Biochemist: An aspartate in one of the target's loops stands out at this site, a negative charge among mostly uncharged neighbours. The target is a bacterial cupin domain-containing protein: MPLLHATDHQSFDIPGTRFTGLAAPSRGASETATWRLNVQPGTAGTPHRVTREEIFVALSGTAQATLNGEVLDIPAGDTLIVPASSTFALANPYDAPFEAIAIFPVGGEFVVGDAAPFTLPWAR

The starting binder is a nanobody, numbered sequentially rather than by an antibody scheme: QVQLVESGGGLVQAGGSLRLSCAASGSLKDFYQLGWYRQAPGKQREVVATSFYDLFTSYADSVKGRFTISRDNDKNTVDLQMNNLKPEDTADYYCRAMKVRGGDNIKEYWGQGTQVTVSS

A model of the two together, with the target as the first chain:
Amino acid sequence: MPLLHATDHQSFDIPGTRFTGLAAPSRGASETATWRLNVQPGTAGTPHRVTREEIFVALSGTAQATLNGEVLDIPAGDTLIVPASSTFALANPYDAPFEAIAIFPVGGEFVVGDAAPFTLPWAR
Amino acid sequence: QVQLVESGGGLVQAGGSLRLSCAASGSLKDFYQLGWYRQAPGKQREVVATSFYDLFTSYADSVKGRFTISRDNDKNTVDLQMNNLKPEDTADYYCRAMKVRGGDNIKEYWGQGTQVTVSS
């Protein structure tokens, strides 16, 4: 079914951040995965590397990205392109929640520390 | 500062099981990655298993299907269940915990290790 209902979305939580899966292979998308993220005030970003290009479309609040060592603010309305093989962390040191849509190719992987690359649970 | 203390190592025959436990002196909730590493005599330390928060786990190819990492945030422990042990699993096993200090600064903590010997 090409229309995915909001009542069927699945959320995944880590301290300070909620990920809500939207489109993914398990839900019928063959080429592009998408998810929503909500990053609460004071949340530190986890350093990681992406194997494919990842795009963030900021909807509300402001986040602070560290992209290949460079620090950038992402206010609502802005779009961030995270190139493949980039090192990236997304934090919210500000006082309002940050919301964004993330867009990532199916088959893209996440690398944290020494772990083997893996597909994000909300993008499967 | 968090201290990590491993336990559960020992001598076991091939095909046997052991459960290693890593007790932390403080909360593990904010550590984005917890892991077990091992170092055999004369070899470099290698990753065995990792846990990204409570969301997913990753394993070295040599231990997939035999080892299981788990964490208990209430007890501040991270365990490694090792089944179907082989002589090549003989090593010192170390617990590691990693968290972010700010930006891309990382703070990591290591345990002192526990010895596992698997006899043939």

How do they meet?

Structural biologist: That aspartate, Asp114, forms a salt bridge with binder Arg96 and a hydrogen bond with binder Tyr37. Around it, CDR1 lies against target Thr46, Pro47 and Val112, CDR2 against Ile14, Pro15 and Phe118, and CDR3 against Ala44, Pro47 and Thr66. All structures and binding changes here are computed, with no measurement to confirm them.

Biochemist: Each mutant edits the incumbent, the best binder so far. What does Tyr32→Lys do in CDR1?

Structural biologist: It is predicted to impair binding. The tyrosine rests on target Thr46, Pro47 and Val112, whereas lysine only grazes Thr46. The pose shifts, and binder Gln33 loses its hydrogen bond to the target's Val112 backbone. A flexible, charged chain probably covers this largely nonpolar patch poorly.

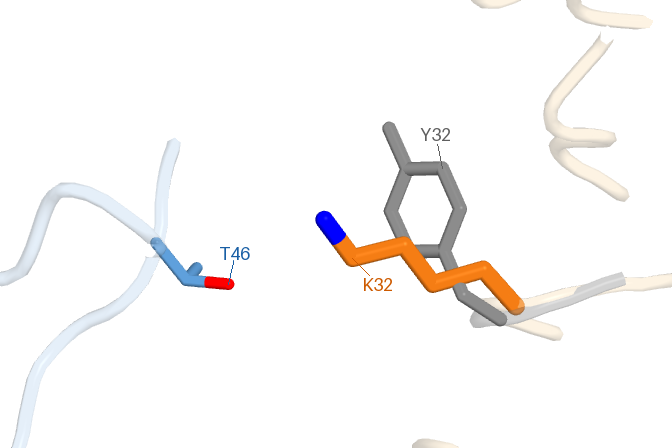
Tyr32→Lys near target Thr46, with the old binder overlaid on the new pose, the old side chain gray, the new one orange and the target blue. In every panel, a dashed line is a polar contact in that particular model; the text follows the consensus of the predictions, so the two can differ.

Biochemist: And Tyr53→Leu, in CDR2?

Structural biologist: It scores far below the incumbent. Tyrosine lies against target Ile14 and Pro15, and aromatic rings often stack well on proline. The mutant has no reliable pose, however, so its contacts cannot tell us why.

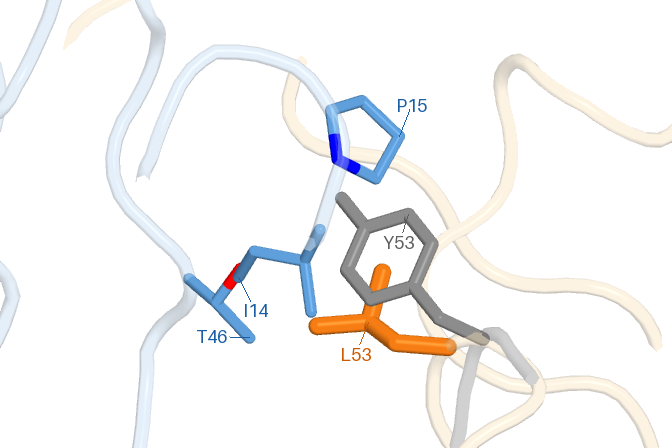
Tyr53→Leu with target Ile14, Pro15 and Thr46.

Biochemist: What about Leu55→Ile + Ser58→Thr, both in CDR2?

Structural biologist: The modelled interaction gets stronger, and this becomes the incumbent. Ile55 keeps target Ile14 and Trp122 but leaves Phe12. Ser58 hydrogen-bonds to the target's Ala116 backbone, while Thr58 instead leans on Phe118. Beta-branched side chains may fit these hydrophobic surfaces better, though neither edit can be credited alone.

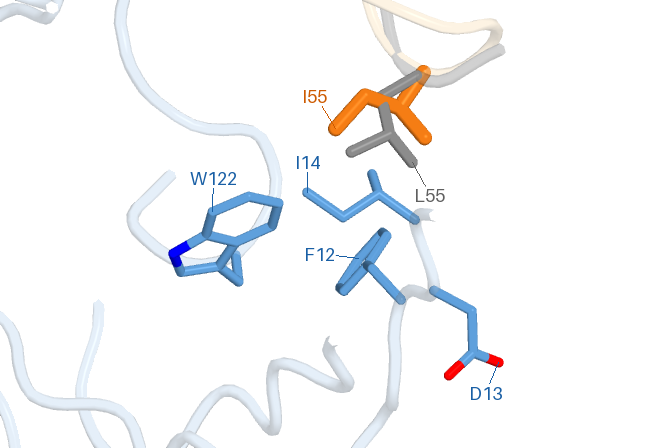
Leu55→Ile with target Phe12, Ile14 and Trp122.

Biochemist: How does Gln33→Arg + Tyr53→Trp compare?

Structural biologist: The pair is expected to reduce affinity. Arg33 gains a salt bridge to target Asp114 but gives up glutamine's hydrogen bond and packing with Val112. Trp53 still covers target Ile14 and Pro15, while binder Tyr32 slips off Pro47 and Val112. The extra bulk may disturb CDR1, outweighing the new charge pair.

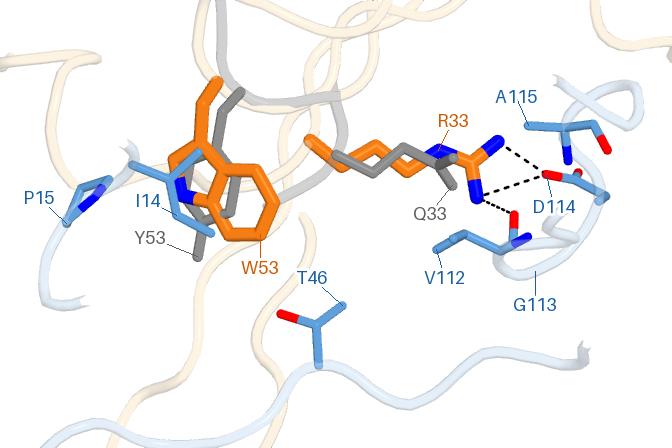
Gln33→Arg + Tyr53→Trp with target Ile14, Pro15, Val112 and Asp114.

Biochemist: And the opposite charge, Gln33→Glu?

Structural biologist: It is predicted to impair binding severely. Glutamine's hydrogen bond to target Val112 disappears, and glutamate only skims the stretch from Val112 to Ala115. A carboxylate cannot donate to a backbone carbonyl, and nearby Asp114 probably repels it.

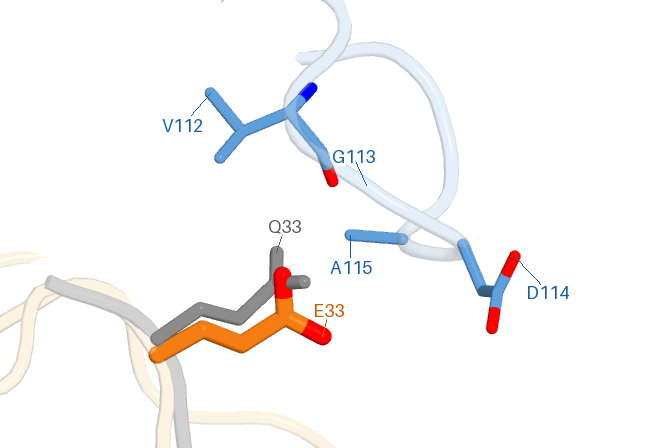
Gln33→Glu beside target Val112 through Ala115.

Biochemist: Over in CDR3, what happens with Asp104→Ala?

Structural biologist: It scores level with the incumbent, which stays. Both side chains touch target Thr66, suggesting that the carboxylate adds little.

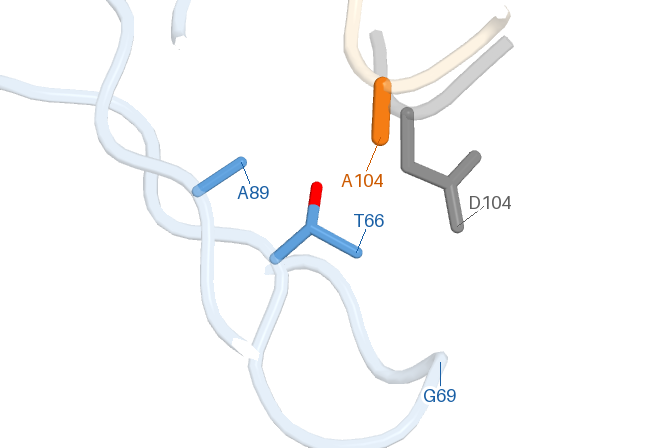
Asp104→Ala with target Thr66 and Ala89.

Biochemist: And Asp104→Phe?

Structural biologist: That edit is expected to enhance affinity and is carried forward. Where aspartate meets only target Thr66, the ring also spreads over Gly45, Gln64, Ala65, Ala89 and Ala91. Binder Gly103 gains a backbone hydrogen bond to target Gly45 as well. These mostly small residues seem to leave room for a broad hydrophobic group.

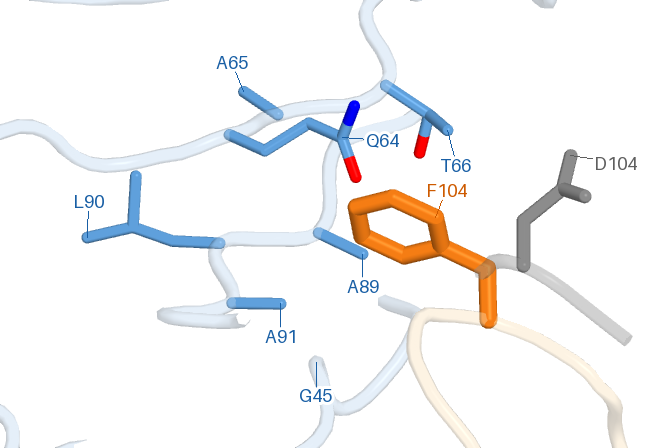
Asp104→Phe with target Gly45, Thr66, Ala89 and Ala91.

Biochemist: Back in CDR1, how does Asp30→Ile + Tyr32→His fare?

Structural biologist: The modelled interaction gets much weaker. Asp30 only brushes target Pro15, and isoleucine finds no stable partner. His32 keeps target Thr46 but loses Pro47 and Val112, while binder Phe52 moves off Val112 and Phe118. The losses at position 32 echo the lysine mutant, though Ile30 may share the blame.

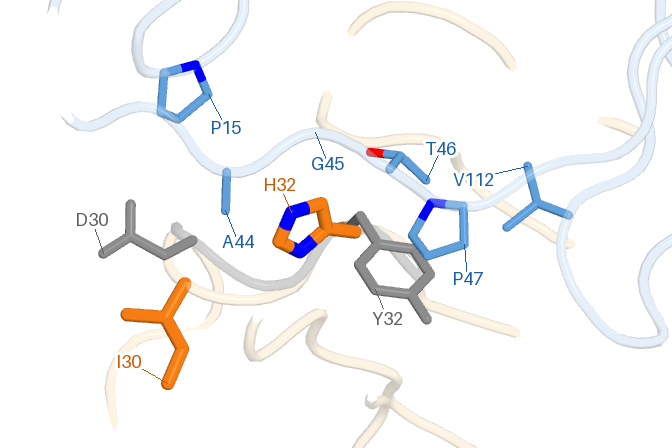
Asp30→Ile + Tyr32→His with target Pro15, Thr46, Pro47 and Val112.

Biochemist: What of Lys29→Tyr + Phe56→Leu, spanning CDR1 and CDR2?

Structural biologist: Predicted binding is essentially unchanged, so neither is kept. Tyr29 settles on target Pro15, which lysine hardly reaches. Leu56 retains target Phe118 and exchanges Arg124 for Pro121, while binder Thr58 loses a contact with Ala116. Gains and losses may cancel.

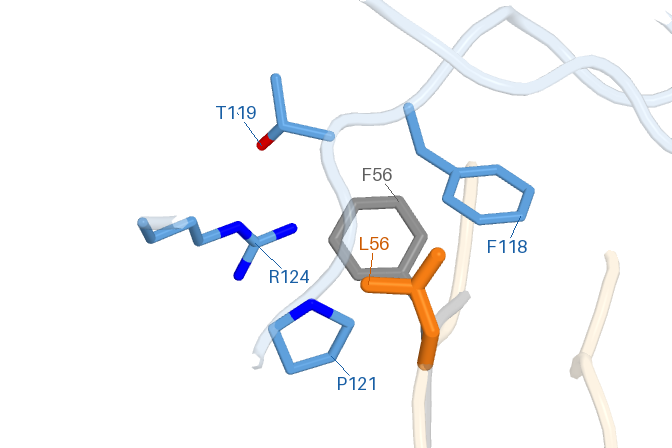
Phe56→Leu with target Phe118, Pro121 and Arg124.

Biochemist: And Phe52→Leu, in CDR2?

Structural biologist: It scores far below the incumbent. Leucine still touches target Val112 and Phe118, but binder Gly103 and Phe104 both lose target Gly45, and Thr58 loses Ala116. A new hydrogen bond from binder Tyr53 to target Thr46 does not compensate. The ring may help seat the surrounding loops, although the contacts hardly explain so large a drop.

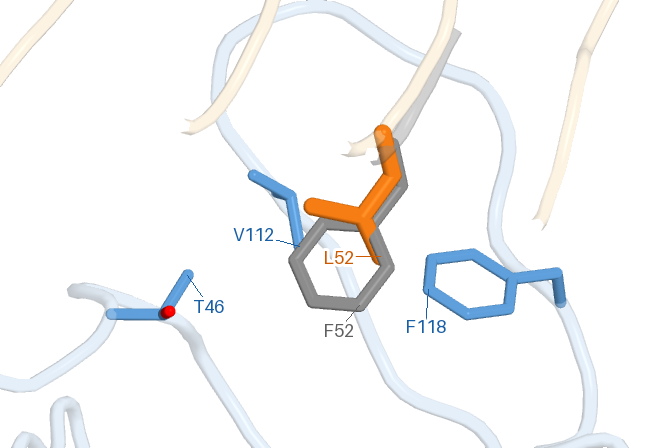
Phe52→Leu with target Thr46, Val112 and Phe118.

Biochemist: What comes of Tyr53→Thr + Val100→Asn, in CDR2 and CDR3?

Structural biologist: They are expected to reduce affinity sharply. Thr53 keeps target Ile14 but loses Pro15. Asn100 retains valine's contact with target Ala44, reaches Pro47 and hydrogen-bonds to the Ala44 and Gly45 backbone, while binder Gly103 loses its own bond to Gly45. Losing the ring at 53 is a plausible cause, given the leucine result, but the edits are not separated.

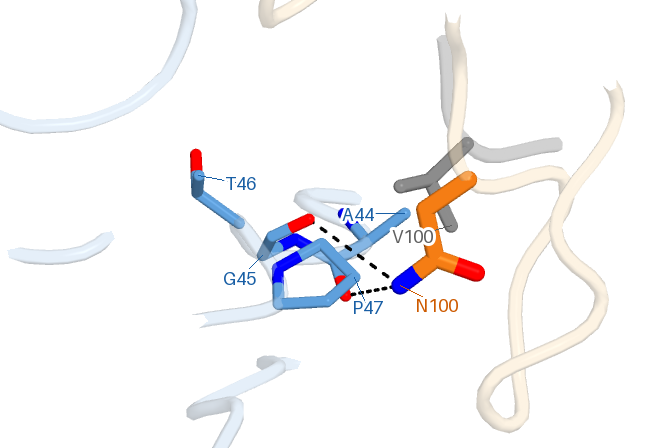
Val100→Asn beside target Ala44 through Pro47.

Biochemist: What does Phe104→Gly do?

Structural biologist: The modelled interaction gets weaker. Glycine makes no lasting contact, so the ring's packing around target Thr66, Ala89 and Ala91 goes, along with binder Gly103's hydrogen bond. That supports the idea that covering this surface helps.

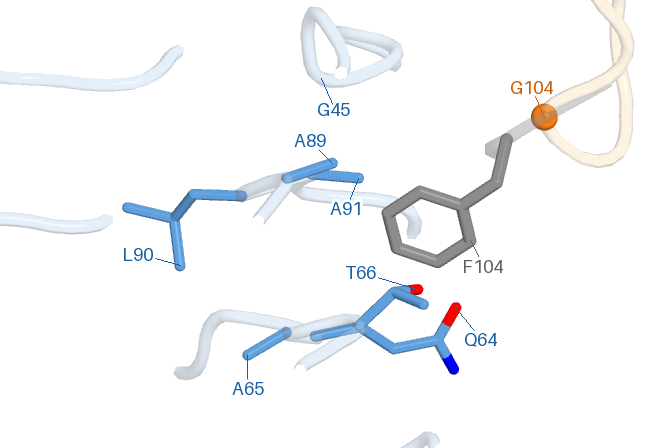
Phe104→Gly with target Gly45, Thr66, Ala89 and Ala91.

Biochemist: And Tyr59→Ile, at the end of CDR2?

Structural biologist: It scores about the same and is not adopted. Tyrosine scarcely reaches target Ala116 and isoleucine holds no contact, so this position seems peripheral.

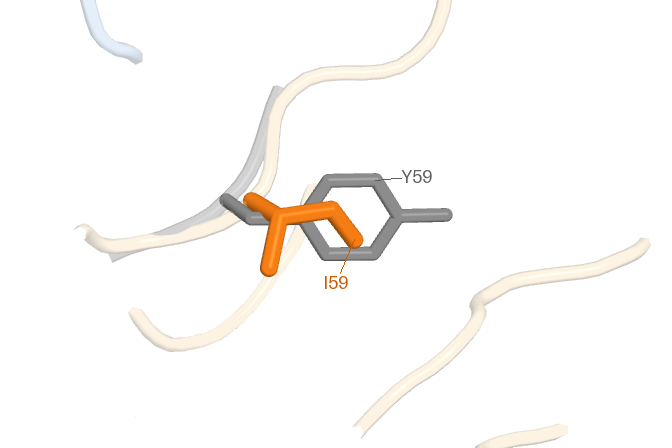
Tyr59→Ile, with no target residue close enough to draw.

Biochemist: How about Thr50→Val, at that loop's start?

Structural biologist: It is predicted to impair binding greatly. Both similarly shaped side chains sit against target Ala115, but binder Gln33 loses its hydrogen bond to Val112. Threonine's hydroxyl may organise nearby polar groups, although the contacts do not establish that.

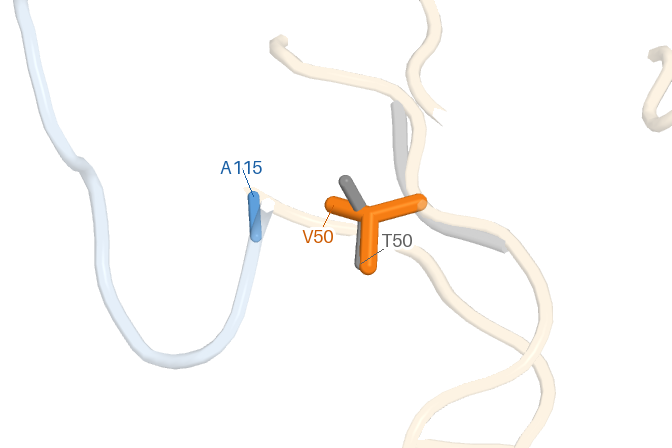
Thr50→Val against target Ala115.

Biochemist: What happens with Phe56→Glu + Gly102→Leu, in CDR2 and CDR3?

Structural biologist: The pair is predicted to improve binding and becomes the incumbent. Glu56 keeps target Phe118 and turns simple packing on Arg124 into a salt bridge. Gly102 only grazes target Ala44, whereas leucine nestles against Gly42, Ala44 and Pro93. Binder Phe104 shifts from target Gly45 and Gln64 toward Pro47, and Gly103's hydrogen bond goes. Charge pairing, added hydrophobic burial or both could account for the gain.

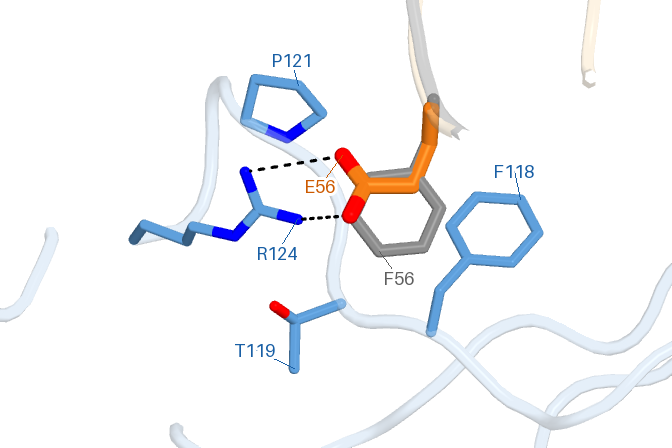
Phe56→Glu with target Phe118, Pro121 and Arg124.

Biochemist: And Gln33→Leu + Phe104→Gly?

Structural biologist: Expected affinity holds steady, and the incumbent remains. Leu33 still packs against target Val112, without the hydrogen bond, while Gly104 abandons Pro47, Thr66 and Ala89. Since Phe104→Gly alone scores below an earlier incumbent, either Leu33 offsets the loss or the ring matters less with Leu102 present.

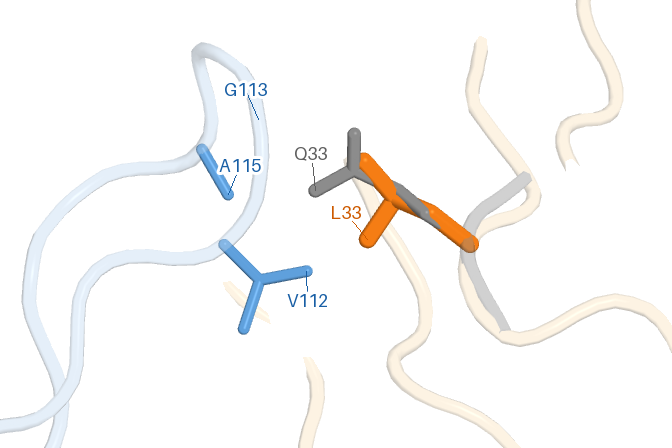
Gln33→Leu with target Val112, Gly113 and Ala115.

Biochemist: Which design is best overall?

Structural biologist: The one carrying Leu55→Ile + Phe56→Glu + Ser58→Thr + Gly102→Leu + Asp104→Phe. It scores far above the start, with a confidently predicted interface. Its sequence is: QVQLVESGGGLVQAGGSLRLSCAASGSLKDFYQLGWYRQAPGKQREVVATSFYDIETTYADSVKGRFTISRDNDKNTVDLQMNNLKPEDTADYYCRAMKVRLGFNIKEYWGQGTQVTVSS

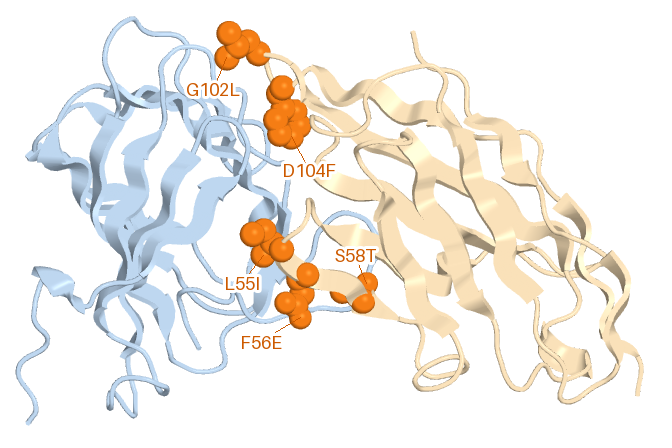
The whole final complex, with the target pale blue, the binder pale orange and side chains that differ from the start as orange spheres.

Biochemist: So what does this target want from a binder?

Structural biologist: The predictions favor broad packing around a few polar anchors. Binder Tyr37 and Arg96 hold target Asp114, though neither is varied. The core prefers aromatic rings: binder Tyr32 on target Thr46, Pro47 and Val112, Phe52 on Val112 and Phe118, and Tyr53 on Ile14 and Pro15. Threonine suits binder position 50, and glutamine suits 33, where leucine may also serve.

Further out, the models favor phenylalanine at binder position 104, over target Thr66 and Ala89. They also favor two pairs: Ile55 with Thr58, against target Trp122 and Phe118, and Glu56 with Leu102, beside target Arg124 and Pro93.

They argue against an acid at binder position 33, valine at 50 and replacing the core rings with smaller or charged side chains. A new salt bridge or hydrogen bond is no guarantee of better predicted binding when existing contacts are lost along the way.